Engineer: How does a nanobody grip a site where greasy side chains lie among polar and charged ones? The target is SirA, the sporulation inhibitor of replication protein from Halobacillus.

Target: MQFAVYAVKRDVTEKYYYKVDLLKRFFEECHNFSSSPIYMNQLDYITTHFSFYDWLKKIHGNHTDLKERLFDCEINYDILDGKNCCCLFQCDSLWQAERVLFQPLRMCDQTFFIIEESGEHYGWISPLISQRLLS

Starting nanobody: QVQLQESGGGLVQAGGSLRLSCKASGIKLRFADTTWYRQAPGKERELVALIRSNGATSTVDSVKGRFTISRDNVQNTVYLEMNNLKPEDTAVYYCNAELKLLRLEYWGQGTQVTVSS

Structure prediction before any mutation:
């Protein structure tokens, strides 16, 4: 299975939270327009900068966990030259994607939108609430 | 920046073998459909072989059984192994990589293959 993962601007997240199907079609239409400047402008309107490189370093600092969690999985980032707003992720199943990708993304202070290659799995990955109640 | 760099071309006698390489930087070819094309002088560019991101391969009938496409994910390189070369295989060979989810496409600059009789 292959996923596109987008870091989404906060105001876009708030405005389109309940309009998941509309946002999915918007990303698909960005890709359908072959004109690079139009595509990049539309993407800039929706997405924000997120360092998937720094994120990977944080969550996979333990080599034992990294090899076990990333077995048969791979991430491709920096694919939009100079724009770190998305990555591609490859795995064998939704269960593997949940363990390796979705759960770690929920630990970020950033909302993501995901689209699976077949178009059957898409939606929000939102930050977990409550991490700051104890200090 | 994404770059595709072809190598391994040259002059070879008919019946000989060559191995072309397409090394990528800025993308991982595991996520891409990678295609070798060729273009002979005065002819249109034609598809030769394809390896999909899932590893499935195909080749055109004119090179079937002689050419093999493969990918090394560690080296981030796609290969075209060409055996039993014929003068009609003489062309510039181009590497193409497509990220289908994002509809992004990249081309190499090409490498010359010349097969003498």

Analyst: It has to cover nonpolar strand residues such as the target's Ala4 and Leu88 while accommodating Gln2, Glu74, Gln90 and the helical His31. The starting binder offers Phe31 from CDR1 and Leu99, Leu101 and Leu102 from CDR3, flanked by basic residues. Numbering is sequential along each chain. Every structure and outcome here comes from prediction, with no binding measured.

Engineer: What happens with arginine in place of the binder's Leu102?

Analyst: The variant ranks worse. Leu102 rests against the target's His31, Ile79 and Leu88, and its backbone hydrogen-bonds to His31. With arginine, no reliable placement emerges, probably because this largely nonpolar patch offers little compensation for burying a charge.

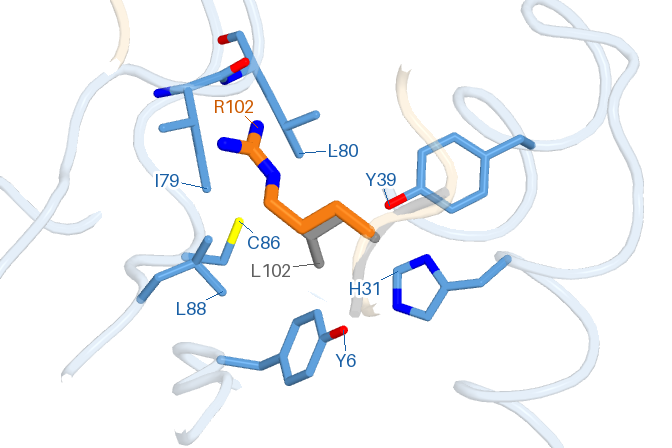
Arginine (orange) in place of Leu102 (gray), overlaid on the earlier pose near target His31, Ile79 and Leu88 (blue). These views use one predicted model apiece and draw its polar contacts as dashes; the discussion ignores those that don't recur across predictions.

Engineer: And proline in place of Arg30, with threonine in place of Leu102?

Analyst: That ranks far worse. The binder's position becomes uncertain. Proline cannot make Arg30's salt bridge to target Glu74, and threonine offers less nonpolar surface than leucine, but their effects cannot be separated.

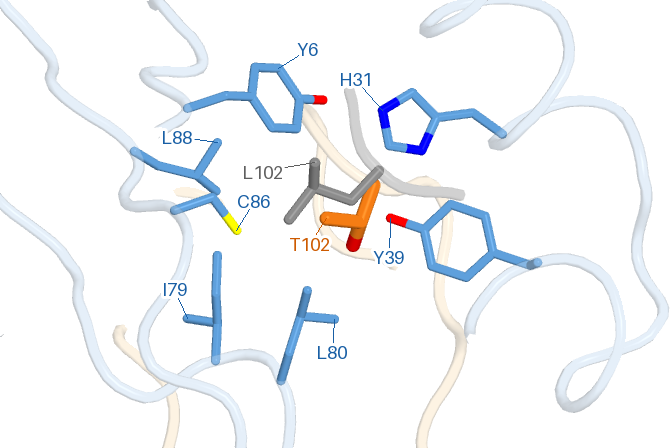
Threonine in place of Leu102, superimposed on the earlier pose beside target His31, Ile79 and Leu88.

Engineer: What about methionine in place of Leu101 and lysine in place of Arg103?

Analyst: The pair ranks about level with the incumbent, which stays. Methionine keeps leucine's contacts with the target's Gln2, Phe3, Ala4, Leu88 and Glu117. Lysine still lies against target His31 and Asn32 but lacks arginine's hydrogen bond to Asn32, suggesting that bond is dispensable here.

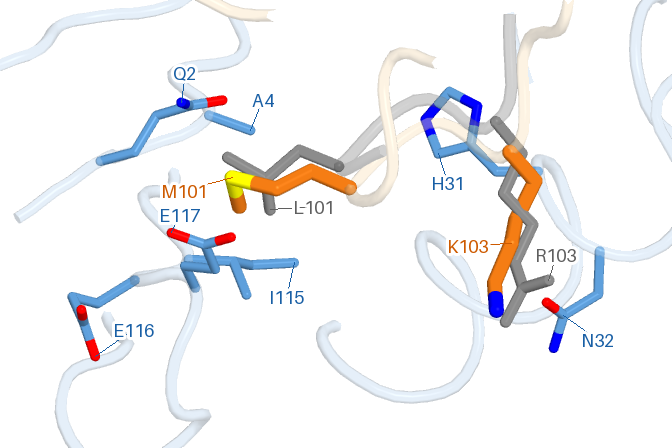
Methionine in place of Leu101 and lysine in place of Arg103, with target Gln2, Ala4, His31 and Asn32.

Engineer: Suppose we have phenylalanine in place of Leu102 and isoleucine in place of Leu104?

Analyst: Predicted binding is essentially unchanged, so neither is kept. The binder shifts, with Phe102 meeting the target's Ala4, Glu28, His31 and Ile115 instead of Ile79 and Leu88. Position 104 remains marginal, while Leu101 leaves target Gln2 and Phe3. The new contacts seem merely to offset the old.

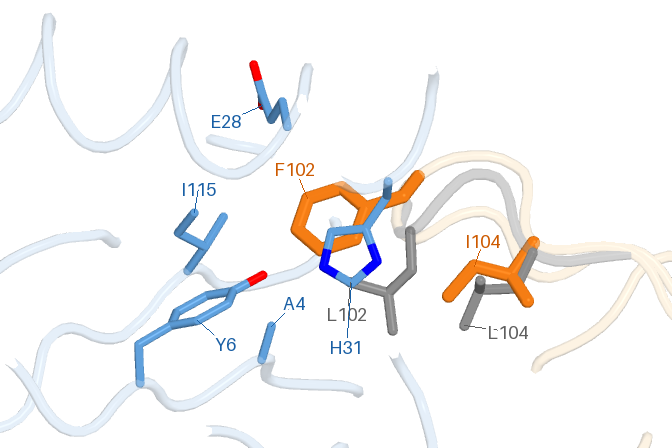
Phenylalanine in place of Leu102 and isoleucine in place of Leu104, with the old binder overlaid on the new pose near target Ala4, Glu28 and His31.

Engineer: In CDR1, how does histidine in place of Phe31 fare?

Analyst: It underperforms in silico. Phe31 nestles among the target's Gln2, Glu74, Ile75, Asn76, Leu88, Phe89 and Gln90, whereas the histidine variant has no dependable pose. A smaller, more polar ring presumably fills that space less well.

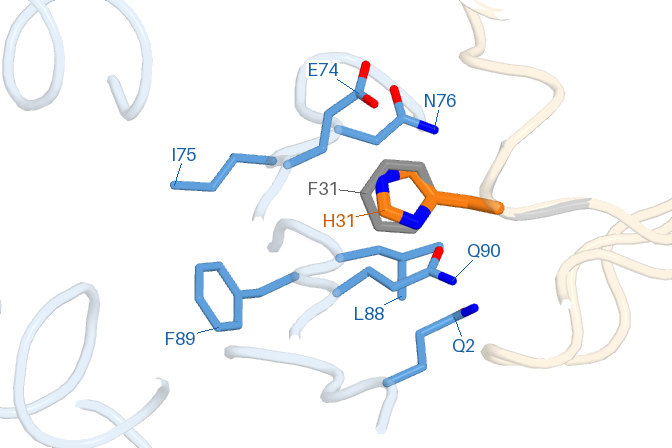
Histidine in place of Phe31, set on the earlier pose among target Gln2, Ile75, Leu88 and Gln90.

Engineer: What of isoleucine in place of Gly26, plus lysine in place of Leu101?

Analyst: This is expected to be a much weaker binder. Its docking is unresolved. Gly26 only grazes target Asp78, while Leu101 covers the strand around Ala4. A charge there could be costly, but so could the loss of glycine's flexibility.

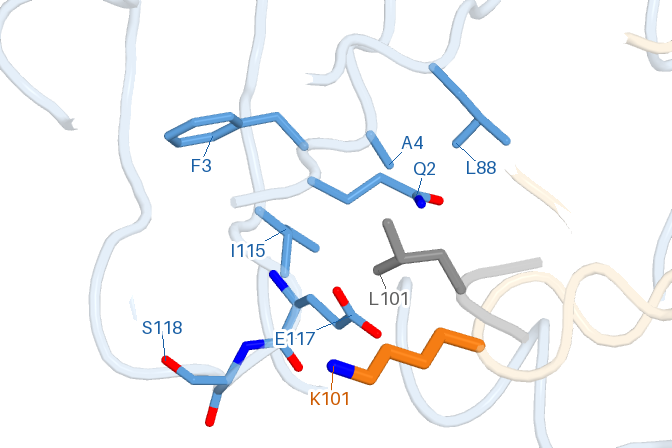
Lysine in place of Leu101, overlaid on the earlier pose near target Phe3, Ala4 and Glu117.

Engineer: And tyrosine in place of Ile27?

Analyst: It ranks worse. Ile27 scarcely reaches target Asn76, yet with tyrosine the complex cannot be placed with confidence. The contacts do not explain this.

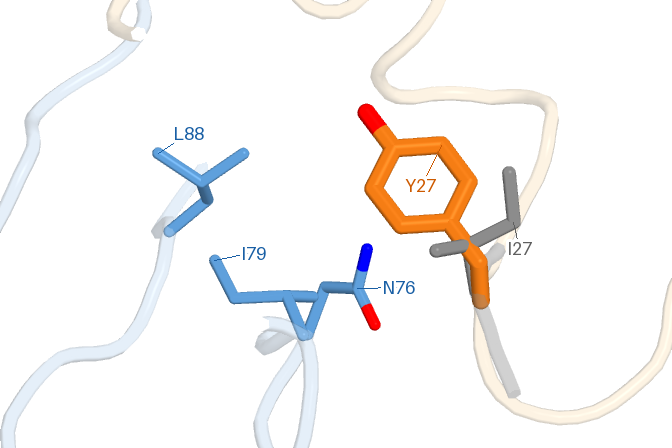
Tyrosine in place of Ile27, superimposed on the earlier pose with target Asn76, Ile79 and Leu88.

Engineer: What does serine in place of Arg30 do?

Analyst: It is predicted to strengthen binding, and becomes the incumbent. Arginine's salt bridge to target Glu74 and hydrogen bond to the Asp72 backbone disappear. Serine hydrogen-bonds to Glu74 and, through its backbone, to target Gln90. The binder's Lys28 gains a salt bridge to target Glu68, though Leu101 loses Leu88. The short side chain may let CDR1 settle more favorably against the strand.

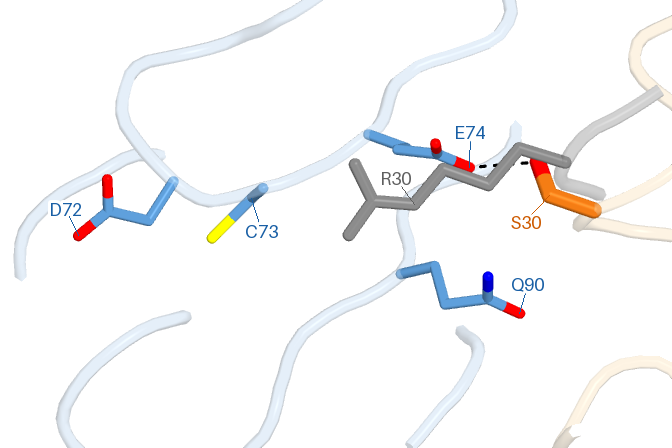
Serine in place of Arg30, with target Asp72, Glu74 and Gln90.

Engineer: On that background, what about asparagine in place of Phe31 and lysine in place of Leu102?

Analyst: Together they underperform badly in silico. No convincing complex forms. Both original residues touch target Leu88, and making both polar plausibly strips its nonpolar cover, though neither edit's share is known.

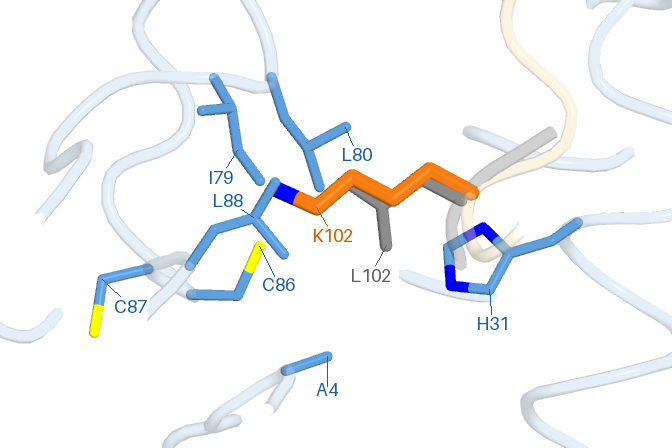
Lysine in place of Leu102, set on the earlier pose near target His31, Ile79 and Leu88.

Engineer: How about tyrosine in place of Phe31 with phenylalanine in place of Leu101?

Analyst: The variant ranks far below the incumbent. Its pose is too uncertain to read. Tyrosine adds a hydroxyl to a closely surrounded ring, and phenylalanine adds bulk against target Gln2, Phe3 and Ala4. Either might crowd the interface.

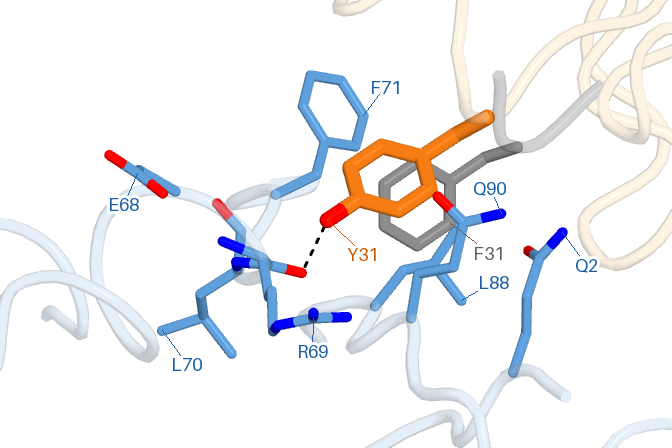
Tyrosine in place of Phe31, with target Gln2, Leu88 and Gln90.

Engineer: In CDR2, what comes of methionine in place of Ser53?

Analyst: It is predicted to weaken binding. Serine just brushes the target's Gln2 and Gln90, and methionine does likewise while also skimming Glu117. The longer, flexible chain apparently finds no firm seat.

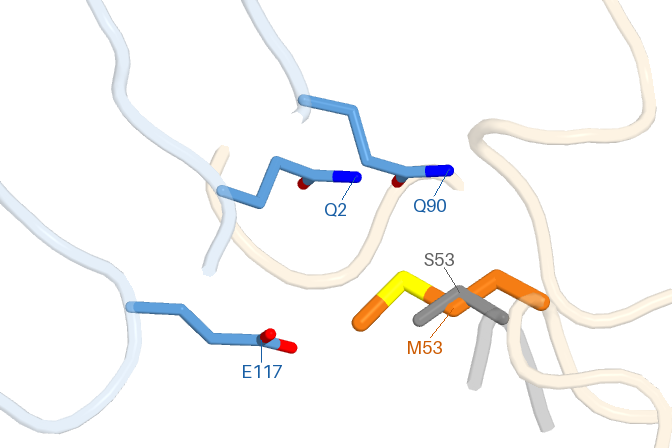
Methionine in place of Ser53, near target Gln2, Gln90 and Glu117.

Engineer: And phenylalanine in place of Leu101 on its own?

Analyst: That ranks worse. The ring keeps leucine's contacts and adds the target's Leu88, Ile115, Glu116 and Glu117, plus a backbone hydrogen bond to His31. However, the binder's Phe31 and Leu102 lose their backbone hydrogen bonds, and Lys28 loses its salt bridge. The extra bulk seems to unseat other parts of the interface. The setback is smaller than with Tyr31 included, suggesting tyrosine carries its own cost.

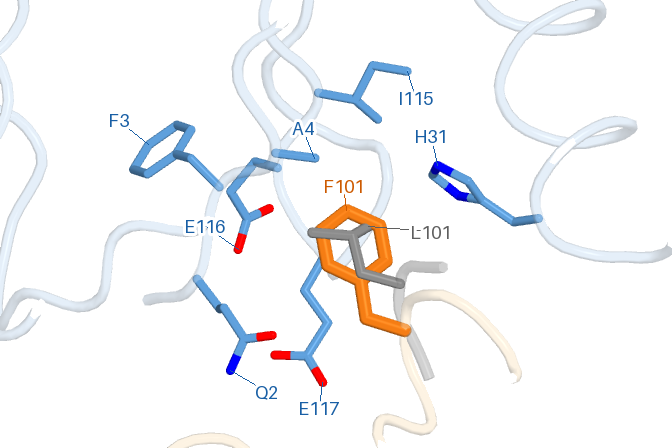
Phenylalanine in place of Leu101, with target Ala4, His31, Ile115 and Glu117.

Engineer: What about tryptophan in place of Ser53?

Analyst: This variant outperforms the incumbent in silico and replaces it. Where serine hardly makes contact, tryptophan lies against the target's Met1, Gln2 and Gln90. Leu101 regains target Leu88, while Lys28 loses a hydrogen bond to the Glu68 backbone. A broad, rigid ring can probably cover these side chains in a way that methionine cannot.

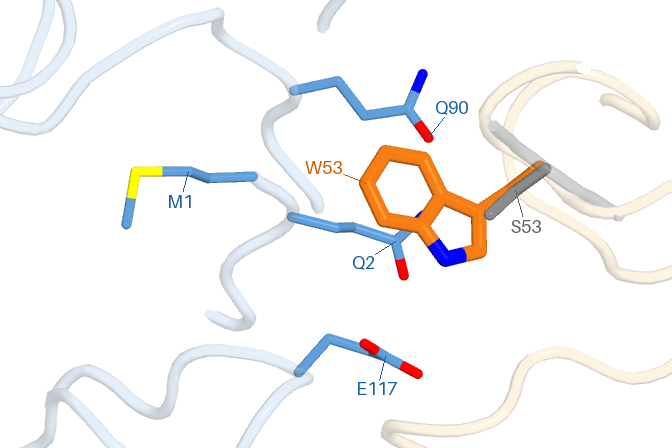
Tryptophan in place of Ser53, beside target Met1, Gln2 and Gln90.

Engineer: Then methionine in place of Phe31?

Analyst: It is expected to be a weaker binder. Methionine keeps the backbone hydrogen bond to target Gln2 and most of the ring's neighbors, but no longer presses against Gln2, and the binder's Lys28 leaves target Asn76. Being nonpolar seems insufficient here, so phenylalanine's flat shape probably matters too.

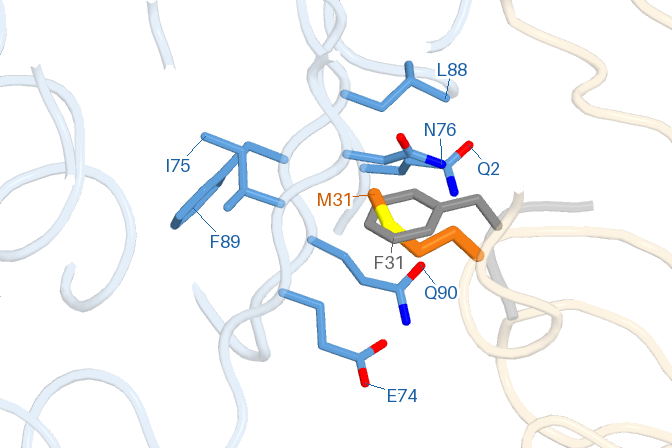
Methionine in place of Phe31, among target Gln2, Ile75, Leu88 and Gln90.

Engineer: What happens with leucine in place of Ala32 and phenylalanine in place of Leu102?

Analyst: The pair ranks better, and both edits carry forward. Phe102 loses leucine's backbone hydrogen bond but retains the target's His31, Ile79 and Leu88 and adds Ala4, Tyr6 and Cys86. The binder's Leu104 now meets Ile79, while Lys28 loses its hold and Phe31 loosens against Gln2. Position 32 has no lasting target contact before or after. Fuller coverage of the nonpolar patch is a plausible explanation, but Phe102 brought no gain alongside Ile104 earlier, so Leu32 or the other intervening edits may matter.

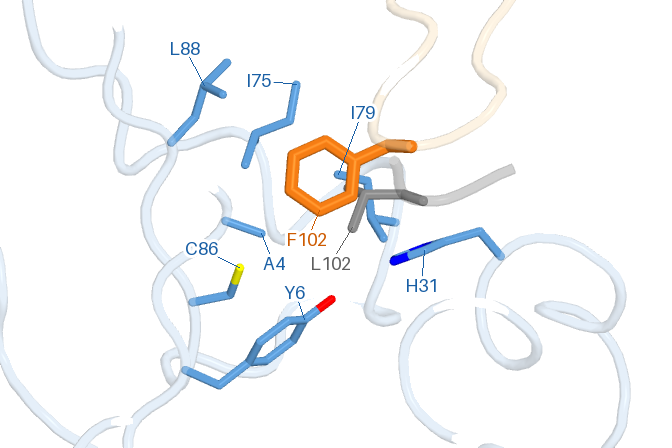
Phenylalanine in place of Leu102, with target Ala4, Tyr6, His31, Ile79, Cys86 and Leu88.

Engineer: And serine in place of Lys28, with leucine in place of Phe102?

Analyst: Binding is predicted to weaken sharply. The binder finds no trustworthy position. Lys28 has no persistent contact in the incumbent, which points toward the loss of the broadly engaged ring at 102, although an indirect role for lysine remains possible.

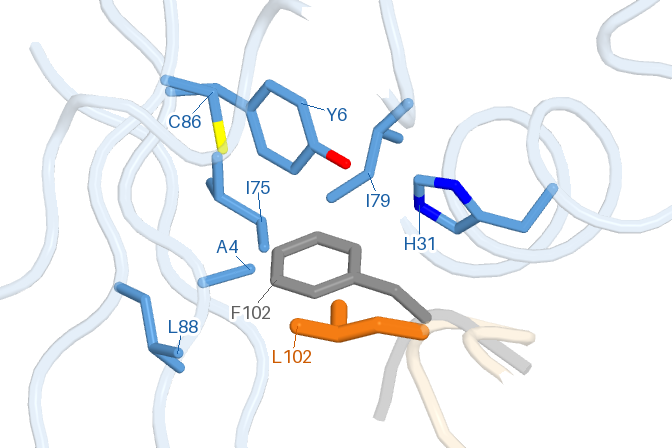
Leucine in place of Phe102, overlaid on the earlier pose near target Tyr6, Ile79 and Leu88.

Engineer: What about phenylalanine in place of Trp53 and arginine in place of Leu101?

Analyst: That ranks far worse. The binder moves, and Phe53 touches target Glu117 instead of Met1, Gln2 and Gln90. Arg101 leaves the strand around Ala4 and forms a salt bridge to target Glu28, but comes near the like charge of Lys24. Phe102 also loses target Ile79 and Cys86. The salt bridge apparently cannot repay these losses, whichever edit drives the shift.

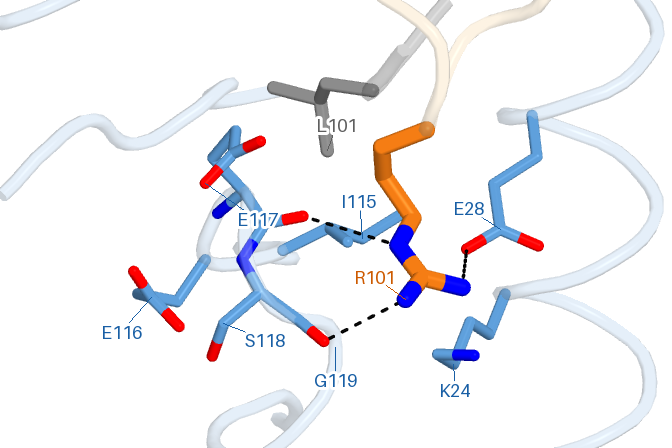
Arginine in place of Leu101, with the old binder superimposed on the new pose near target Lys24, Glu28 and Glu117.

Engineer: Which design comes out best overall?

Analyst: The one carrying Ser30, Leu32, Trp53 and Phe102. It ranks far better than the start, and its interface is predicted with confidence.

Final nanobody: QVQLQESGGGLVQAGGSLRLSCKASGIKLSFLDTTWYRQAPGKERELVALIRWNGATSTVDSVKGRFTISRDNVQNTVYLEMNNLKPEDTAVYYCNAELKLFRLEYWGQGTQVTVSS

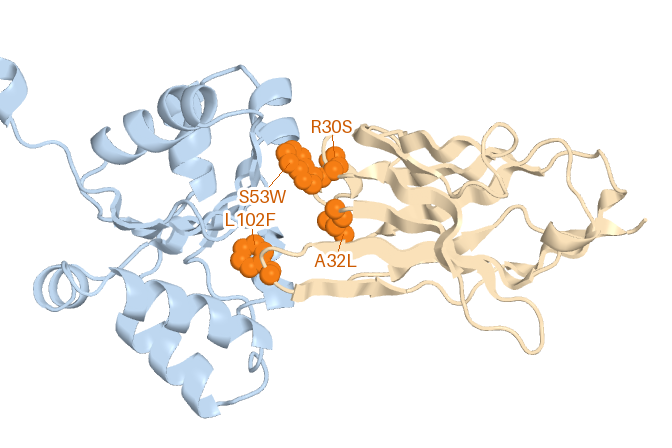
The final complex, with the target pale blue, the binder pale orange and side chains that differ from the start as orange spheres.

Engineer: So what does this target want from a binder?

Analyst: The predictions favor nonpolar cover around the target's Leu88, supplied by the binder's Phe31, Leu99 and Phe102. Phenylalanine is preferred at 31, and at 102 in the company of Leu32, where it spans the patch from target Tyr6 to Ile79. Position 101 suits a medium nonpolar chain, leucine or perhaps methionine, against target Phe3 and Ala4.

Around that core, they favor tryptophan at 53 over target Met1, Gln2 and Gln90, and a small serine at 30, with backbone hydrogen bonds from 30 and 31 to Gln90 and Gln2. The binder's Arg103 and Leu104 complete the edge at target Asn32 and Ile79.

They disfavor charge at 102 and probably at 101, polar replacements or methionine at 31, phenylalanine at 101 and tyrosine at 27. Added contacts or salt bridges are not expected to help when they displace the binder from that core.